Student: The target is a DUF982 domain-containing protein from unclassified Aureimonas.

Target sequence: MPLHQFEEPLVIYTSLGFTREIGTVLQAIDVLLNWPSRRHVADYYAALDACGSALRGEASVAGAREAFRLFAEHTGILALEHFRTGAALAEGRPGDRA

Starting binder: MSEEEEFQQILTQLDNVASQFVDDLKDDVKEAKENAKKGNFSEIEFLLKMAIKVIEKFIELVKEYAPDNEEALKKLQEKYEQAQALLEEVKKQQ

Predicted complex (target, then binder):
């Protein structure tokens, strides 16, 4: 069992139509290290710092997960883990729960 | 696979990313100086400080997870020093 495992994984888009499940701090770091660096925004640096600190035991894994989630959300790669159609179906919106 | 083994797989990328931070910020400084548009030196300074903090984290991770890899540590230290020198240059522009 990985030492720095997220309480719940995150799902991100890695390329057109493909997803990846990110369940550990090292997996989040791998995503960040392969991120195109044309724009180094504060969220990118904050996520790397939080993930690195978690690996060192200087900060929580939950905090690293949240920093990575914010990066993924702000860059637009955060996938909806489970899109539910309950309220959306009642309003005519597409979607389903997995 | 152990966490230590997984860290070895990303080790090369730490140097690549640190190099990319320094190179991109060097280009930003050059463009700000050449275009006579100096409005972004404080933003470049902010990003440099954050990049230096991350490079320090990379150095500490290598010391912990790959302490025998003297080449990786040396390369990161070089990028750290280059970033610090660039930060001093940016401070003089302001």
């Amino acid at each position: 069992m990985p030492l720095h495992q997220f309480e719940e994984p995150l799902v991100i888009y890695t390329s057109l139509g493909f997803t990846r499940e990110i369940g550990t701090v090292l997996q989040a770091i791998d995503v960040l290290l392969n991120w195109p660096s044309r724009r180094h925004v504060a969220d990118y640096y904050a996520a790397l710092d939080a993930c690195g600190s978690a690996l060192r035991g200087e900060a929580s894994v939950a905090g690293a997960r949240e920093a990575f989630r914010l990066f993924a959300e702000h860059t637009g790669i955060l996938a909806l883990e489970h899109f539910r159609t309950g309220a959306a179906l009642a309003e005519g919106r597409p979607g389903d729960r997995a | 696979m152990s966490e230590e083994e997984e860290f070895q797989q990303i080790l090369t990328q730490l140097d690549n990313v640190a190099s990319q931070f320094v190179d991109d910020l060097k280009d930003d400084v050059k463009e700000a100086k050449e275009n006579a548009k100096k409005g972004n030196f404080s933003e470049i300074e902010f990003l440099l400080k954050m990049a230096i903090k991350v490079i320090e984290k990379f150095i500490e991770l290598v010391k912990e997870y790959a302490p025998d890899n003297e080449e990786a540590l040396k390369k990161l230290q070089e990028k750290y020093e280059q970033a610090q020198a660039l930060l001093e240059e940016v401070k003089k522009q302001q």

Tutor: All structures and binding effects here come from computation rather than measurement.

Student: Is the E3I/V17W/E60W variant predicted to be a poorer binder than the starting design?

Tutor: Yes, it is predicted to be much poorer. In the binder's first helix, I3 loses glutamate's hydrogen bond to target H4, while W17 gains one to target Y44. In the second helix, W60 still lies against target R56 but cannot form a salt bridge. The lost polar pairings may outweigh the gain.

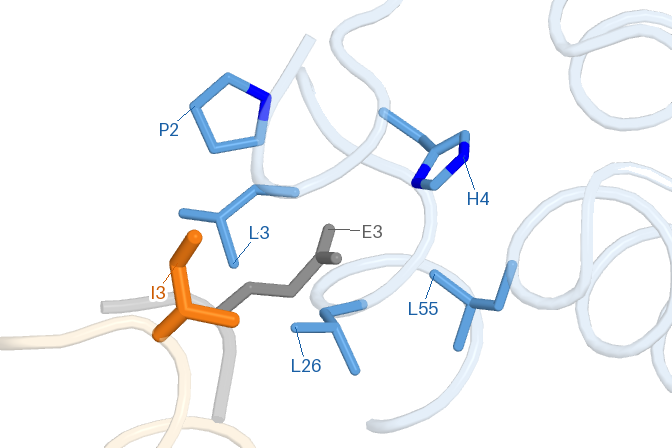
E3I near target L3, H4 and L26, with the old side chain gray, the new one orange and target residues blue. These views use one predicted model apiece and draw its polar contacts as dashes; some don't hold up in repeat predictions, and the text doesn't count them.

Student: If we make L47F/L61T, do we lose predicted affinity?

Tutor: Yes, predicted affinity falls sharply. Both sit in the second helix. F47 reaches beyond target Y45 to V41 and A42, but the short, polar T61 gives up leucine's packing against target L55 and R56, plausibly the costlier change.

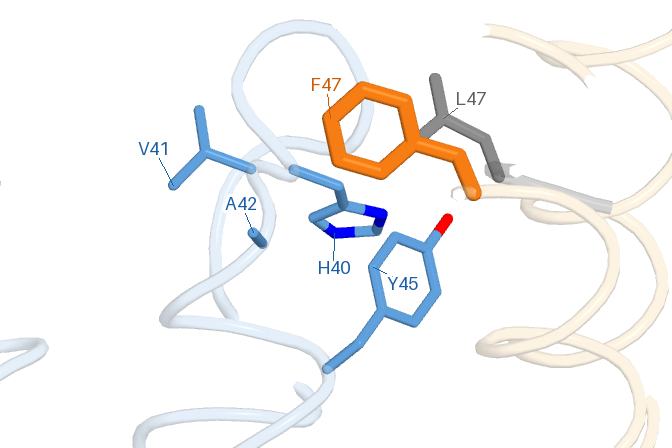
L47F beside target V41, A42 and Y45.

Student: Would I10V/F46E/V54A be predicted to bind weaker or stronger?

Tutor: Much weaker, by prediction, and no reliable bound arrangement emerges. Binder I10 originally rests on target L33, and V54 on target Y45 and L48, while F46 only grazes target A42. Shrinking the first two may leave hydrophobic surface uncovered.

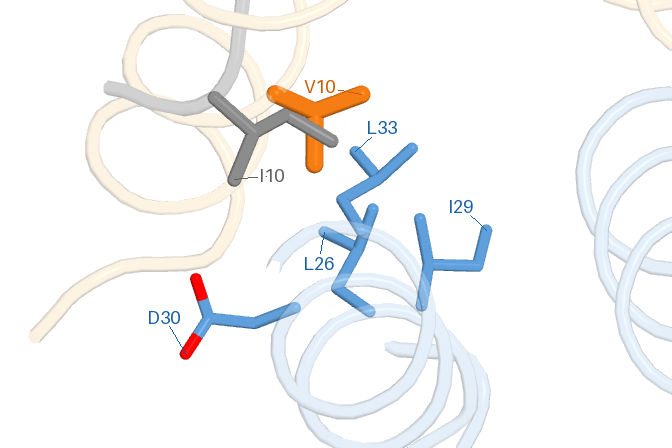
I10V with target L26, I29, D30 and L33.

Student: What's E6R/Q13K likely to do to binding?

Tutor: It is expected to enhance it. On the first helix, E6 hardly reaches target L26, whereas R6 packs against L26 and Q27 and forms a salt bridge with target D30, despite the like charge of target R20 nearby. K13 loses glutamine's hydrogen bond to target N34. Arginine looks like the contributor, though it is not isolated. Both replacements carry forward in the new incumbent.

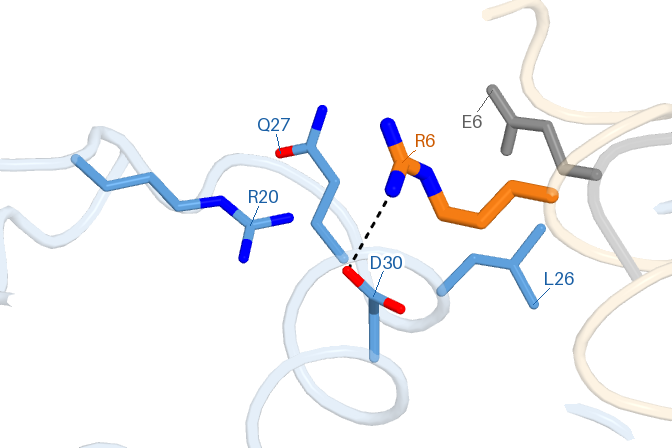
E6R among target R20, L26, Q27 and D30.

Student: Explain whether F21R/A51L/K53R gains or loses predicted affinity against the incumbent.

Tutor: Neither; predicted affinity is about conserved, so the incumbent stays. In the first helix, R21 trades packing on target Y44 and Y45 for hydrogen bonds to S37 and the W35 backbone. In the second, L51 loosens contact with target Y45, while R53 gains a salt bridge to target D49. These changes may cancel.

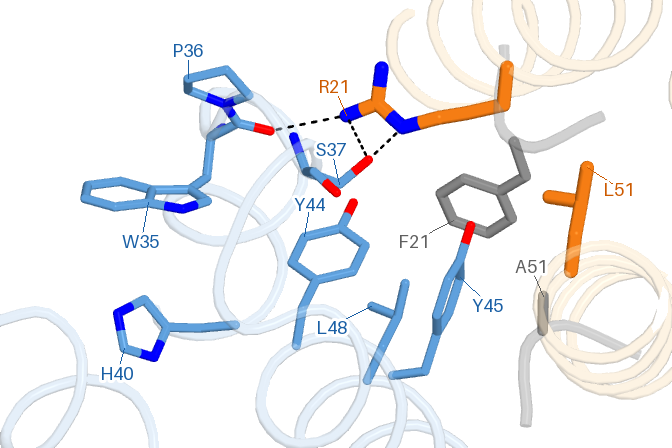
F21R and A51L near target W35, S37, Y44 and Y45.

Student: Does V17A/K53R/E60D improve predicted binding?

Tutor: Yes, the prediction improves. Binder A17 withdraws from target L33, and R53 pairs with target D49, which lysine only brushes. The shorter D60 keeps the salt bridge to target R56 without sitting close to the negative target E58. Better charge matching may explain the gain, but no replacement earns it alone. All three join the incumbent.

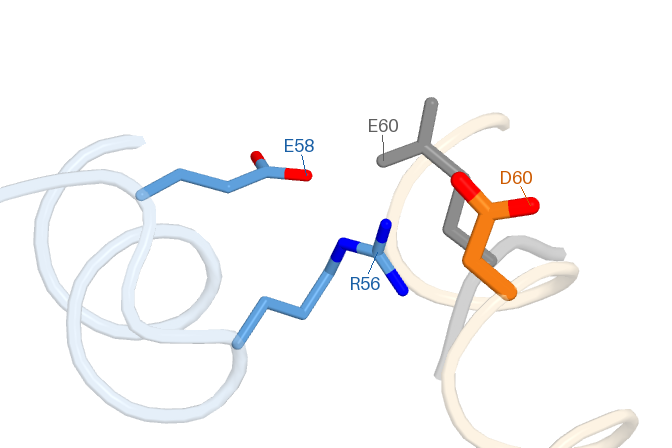
E60D beside target R56 and E58.

Student: Is R6E/I10V/V90I expected to be a poorer binder than the incumbent?

Tutor: Yes, poorer by prediction. Restoring E6 removes that position's salt bridge to target D30. V10 only skims target L26, I29 and L33, where isoleucine nestles. Position 90, in the third helix, stays off the interface, so the first two replacements are likelier causes.

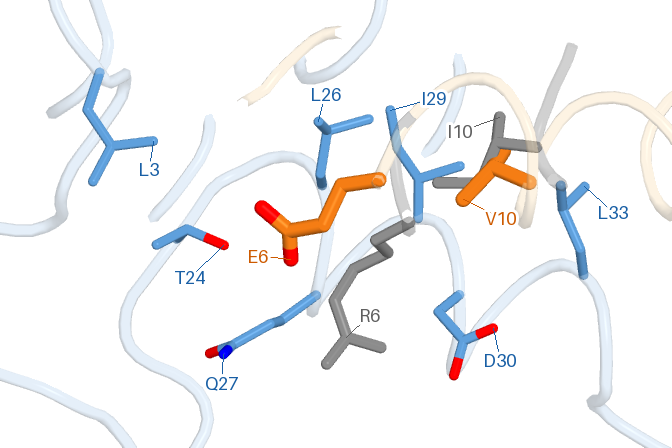
R6E and I10V near target L26, I29, D30 and L33.

Student: If we make E4V/F21W/A51F, do we lose computed affinity?

Tutor: Yes, a large loss is predicted. V4 drops a faint contact with target M1. W21 keeps phenylalanine's partners, adds target L33 and R38, and hydrogen-bonds to target Y44. F51 rests on target Y45, as alanine does. These contacts don't explain the loss, though the bigger rings might crowd the interface.

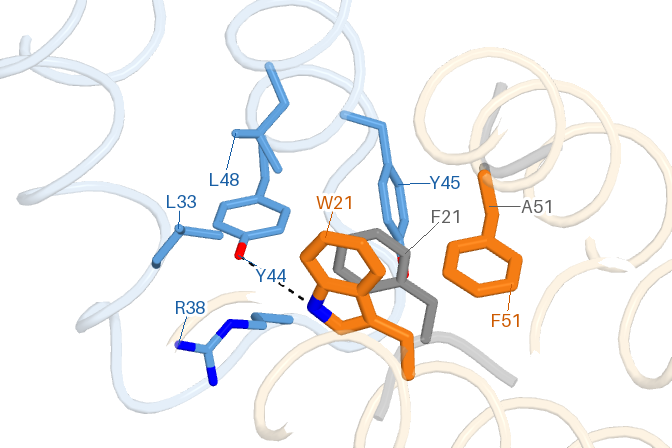
F21W and A51F around target L33, R38, Y44 and Y45.

Student: Would A51L/K57I be expected to bind weaker than the incumbent, or stronger?

Tutor: Weaker, the prediction says. L51 still touches target Y45. In the second helix, binder K57 forms a salt bridge with target D49 and a hydrogen bond with target S53, and isoleucine can make neither. Since A51L also appears in a neutral variant, suspicion falls on K57I.

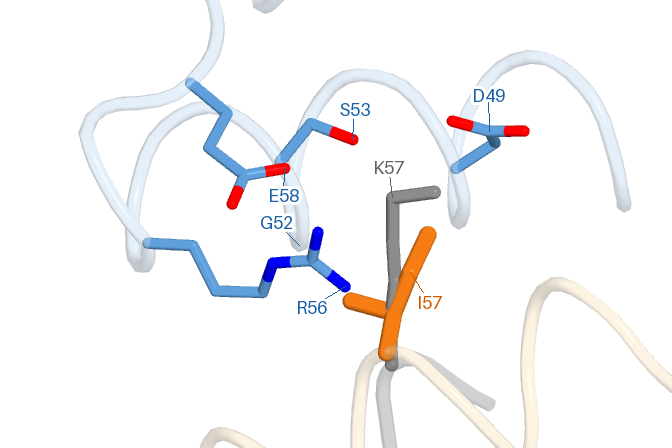
K57I facing target D49, G52 and S53.

Student: What's K57P/E64L likely to do to binding?

Tutor: It is predicted to diminish it greatly. P57 touches target G52 and R56 but loses lysine's polar bonds, and proline may distort the helix. Farther along, L64 gives up only a marginal contact with target R56.

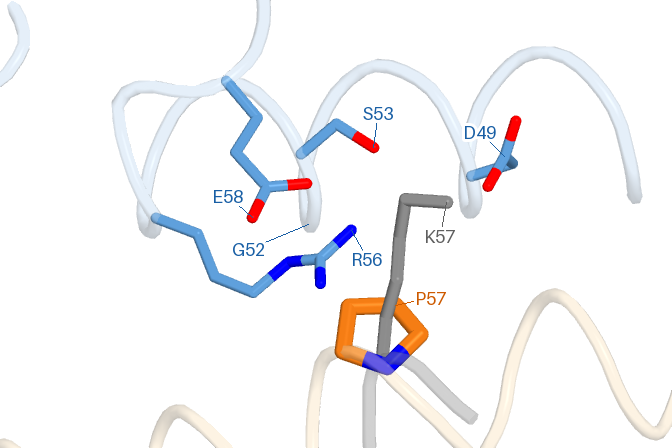
K57P near target D49, G52, S53 and R56.

Student: Explain whether K57R/F58L gains or loses modelled affinity.

Tutor: It loses heavily in the prediction, with no dependable docking to inspect. Arginine keeps the charge that suits target D49 but changes its shape, and leucine replaces a ring lightly touching target L33 and L48. The cause remains unclear.

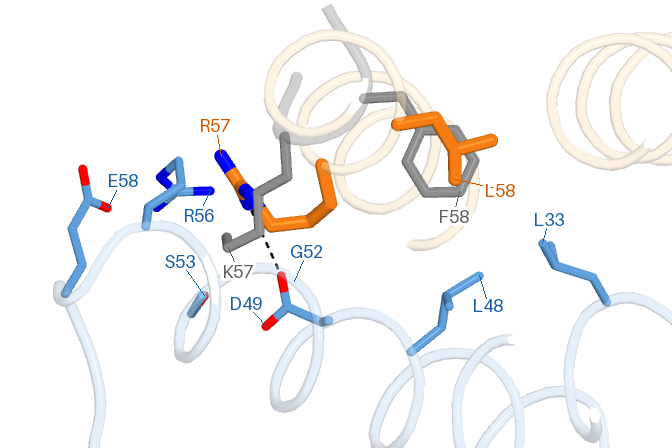
K57R and F58L with target L33, L48, D49 and S53.

Student: Does F21R/F46K improve computed binding?

Tutor: No, it's predicted to be roughly neutral, and the incumbent stands. R21 loses target L48 but still lies against Y44 and Y45, and hydrogen-bonds to the target backbone at W35 and S37. K46 sheds a slight contact with target A42. Arginine's long chain and polar tip apparently can substitute for the ring at 21.

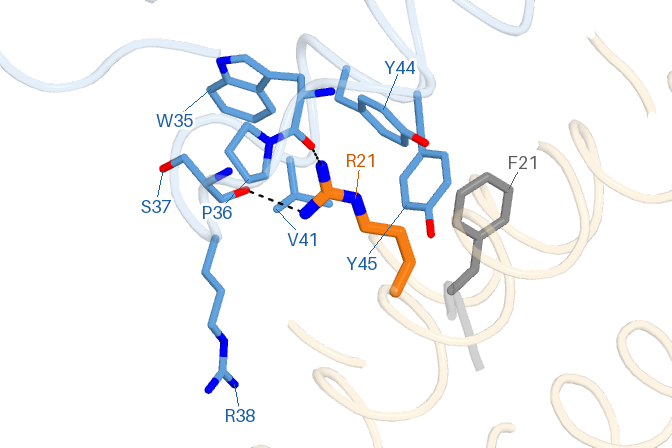
F21R beside target W35, S37, Y44 and Y45.

Student: Is A17E/F21L/D60E predicted to be a poorer binder than the incumbent?

Tutor: Yes, far poorer in the model. E17 hydrogen-bonds to target Y44 but puts a charge against hydrophobic L33. L21 keeps the target's tyrosines yet loses L48, without arginine's hydrogen bonds to compensate. E60 retains the bridge to target R56 but again approaches target E58. Each could contribute.

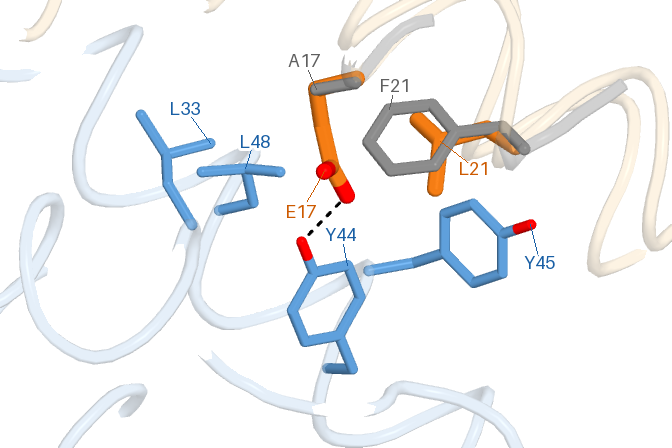
F21L and A17E near target L33, Y44, Y45 and L48.

Student: If we make I10Q/L25F/K57R, do we lose predicted affinity?

Tutor: Yes, the computed drop is large. Polar Q10 abandons isoleucine's snug contact with target L26, I29 and L33. F25 reaches target R38, where leucine only grazes Y45. R57 keeps the bridge to target D49, but loses the S53 hydrogen bond and nears the positive target R56. Charge alone may not suffice at 57.

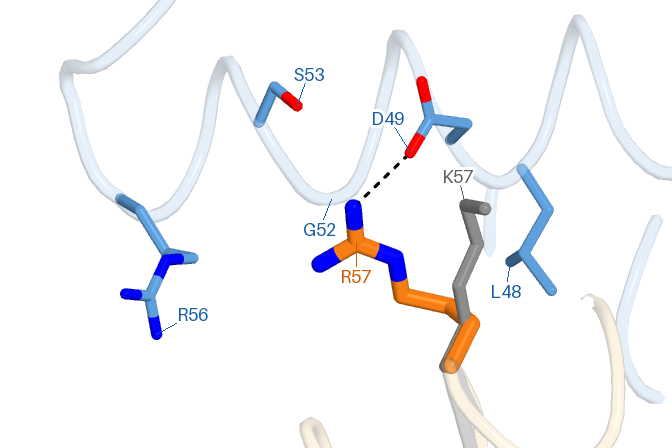
K57R near target D49, G52, S53 and R56, with the old binder overlaid on the new pose.

Student: Would E3A/A17V/L61M be predicted to bind weaker or stronger?

Tutor: Much weaker, as modelled, with no trustworthy placement on the target. Alanine cannot make the hydrogen bond that binder E3 now forms with target T24, and methionine may fit target L55 and R56 less well than leucine. V17 merely restores the starting residue beside target L33, so it seems less suspect.

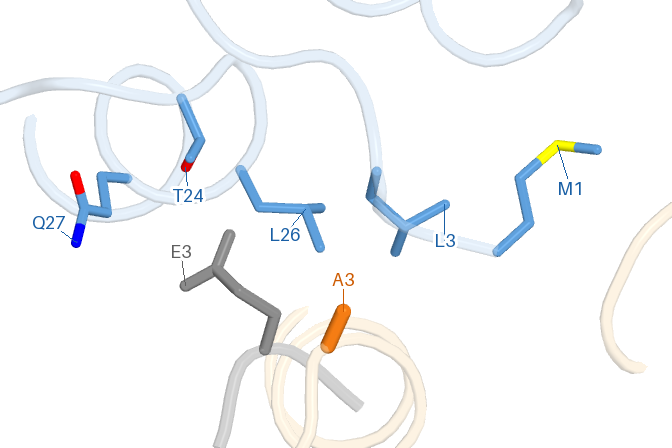
E3A with target L3, T24 and L26.

Student: What's D24M/A51M likely to do to binding?

Tutor: It is expected to diminish it. Binder D24 has no lasting partner, whereas M24 reaches target R38 and V41, and M51 stays on target Y45. Elsewhere, the binder's E3 and R6 lose their bonds to target T24 and D30, but that also happens in the neutral variants, so the contacts offer no clear explanation.

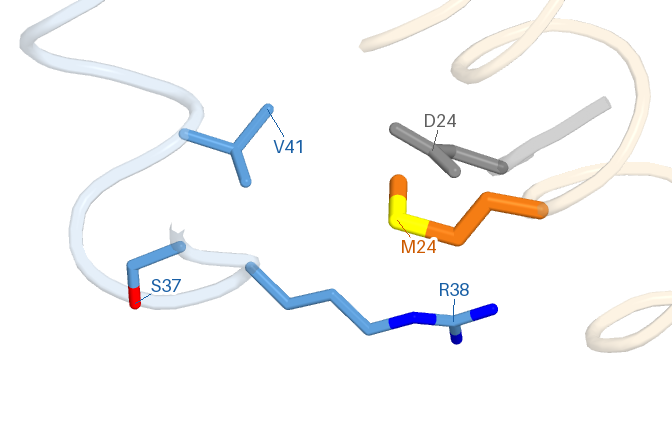
D24M near target S37, R38 and V41.

Student: Explain whether A17P/L25P/K57V gains or loses predicted affinity.

Tutor: It loses a great deal, by prediction. The binder shifts, and none of the new residues holds a steady contact. Lysine's bonds to target D49 and S53 vanish, as does binder F21's packing on target Y44 and Y45. The prolines replace residues with little target contact, but probably disrupt the first helix.

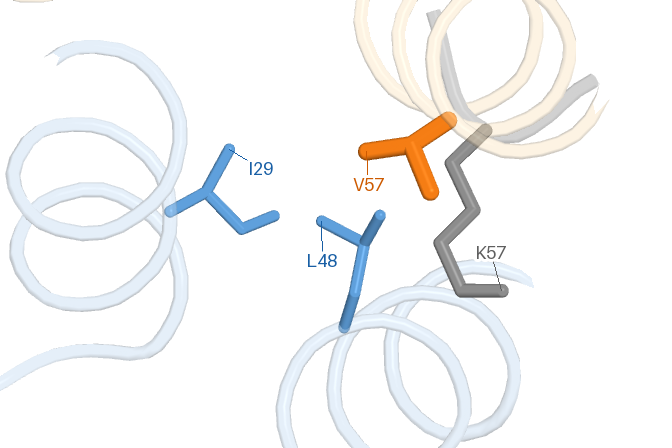
K57V with target I29 and L48, the old binder overlaid on the new pose.

Student: Which design comes out best overall?

Tutor: The incumbent, carrying E6R/Q13K/V17A/K53R/E60D, is predicted to bind better than the start, and its interface is modelled with confidence.

Final binder: MSEEERFQQILTKLDNAASQFVDDLKDDVKEAKENAKKGNFSEIEFLLKMAIRVIEKFIDLVKEYAPDNEEALKKLQEKYEQAQALLEEVKKQQ

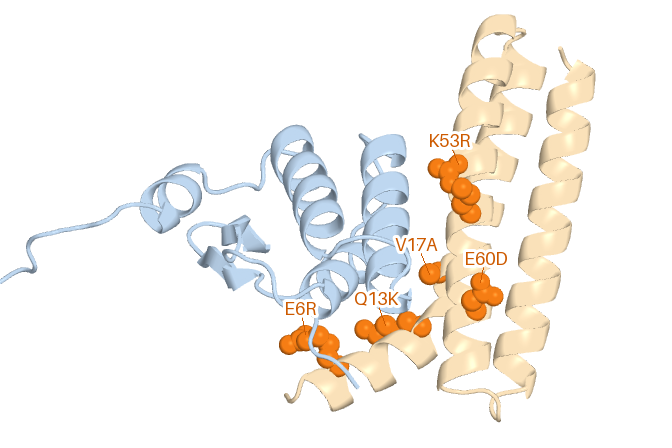
The final complex, with the target pale blue, the binder pale orange and side chains that differ from the start as orange spheres.

Student: What does this target want from a binder?

Tutor: The predictions favor hydrophobic packing flanked by matched charges, although every variant combines replacements, so individual preferences are inferences.

On the binder's first helix, they favor E3 hydrogen-bonding to target T24, R6 pairing with target D30, and isoleucine at 10 covering target L26, I29 and L33. Small alanine suits 17. Position 21 takes phenylalanine against target Y44, Y45 and L48, or arginine with compensating hydrogen bonds.

On the second helix, L47, M50, A51 and V54 surround target Y45, and L61 covers target L55 and R56. Positive R53 and K57 meet target D49, with lysine also bonding to target S53, while the short acid D60 meets target R56.

The predictions disfavor smaller or polar residues at 10, bulk or charge at 17, prolines within these helices, and every tested departure from E3, K57 or L61. Larger side chains that simply touch more of the target are no assurance of better predicted binding.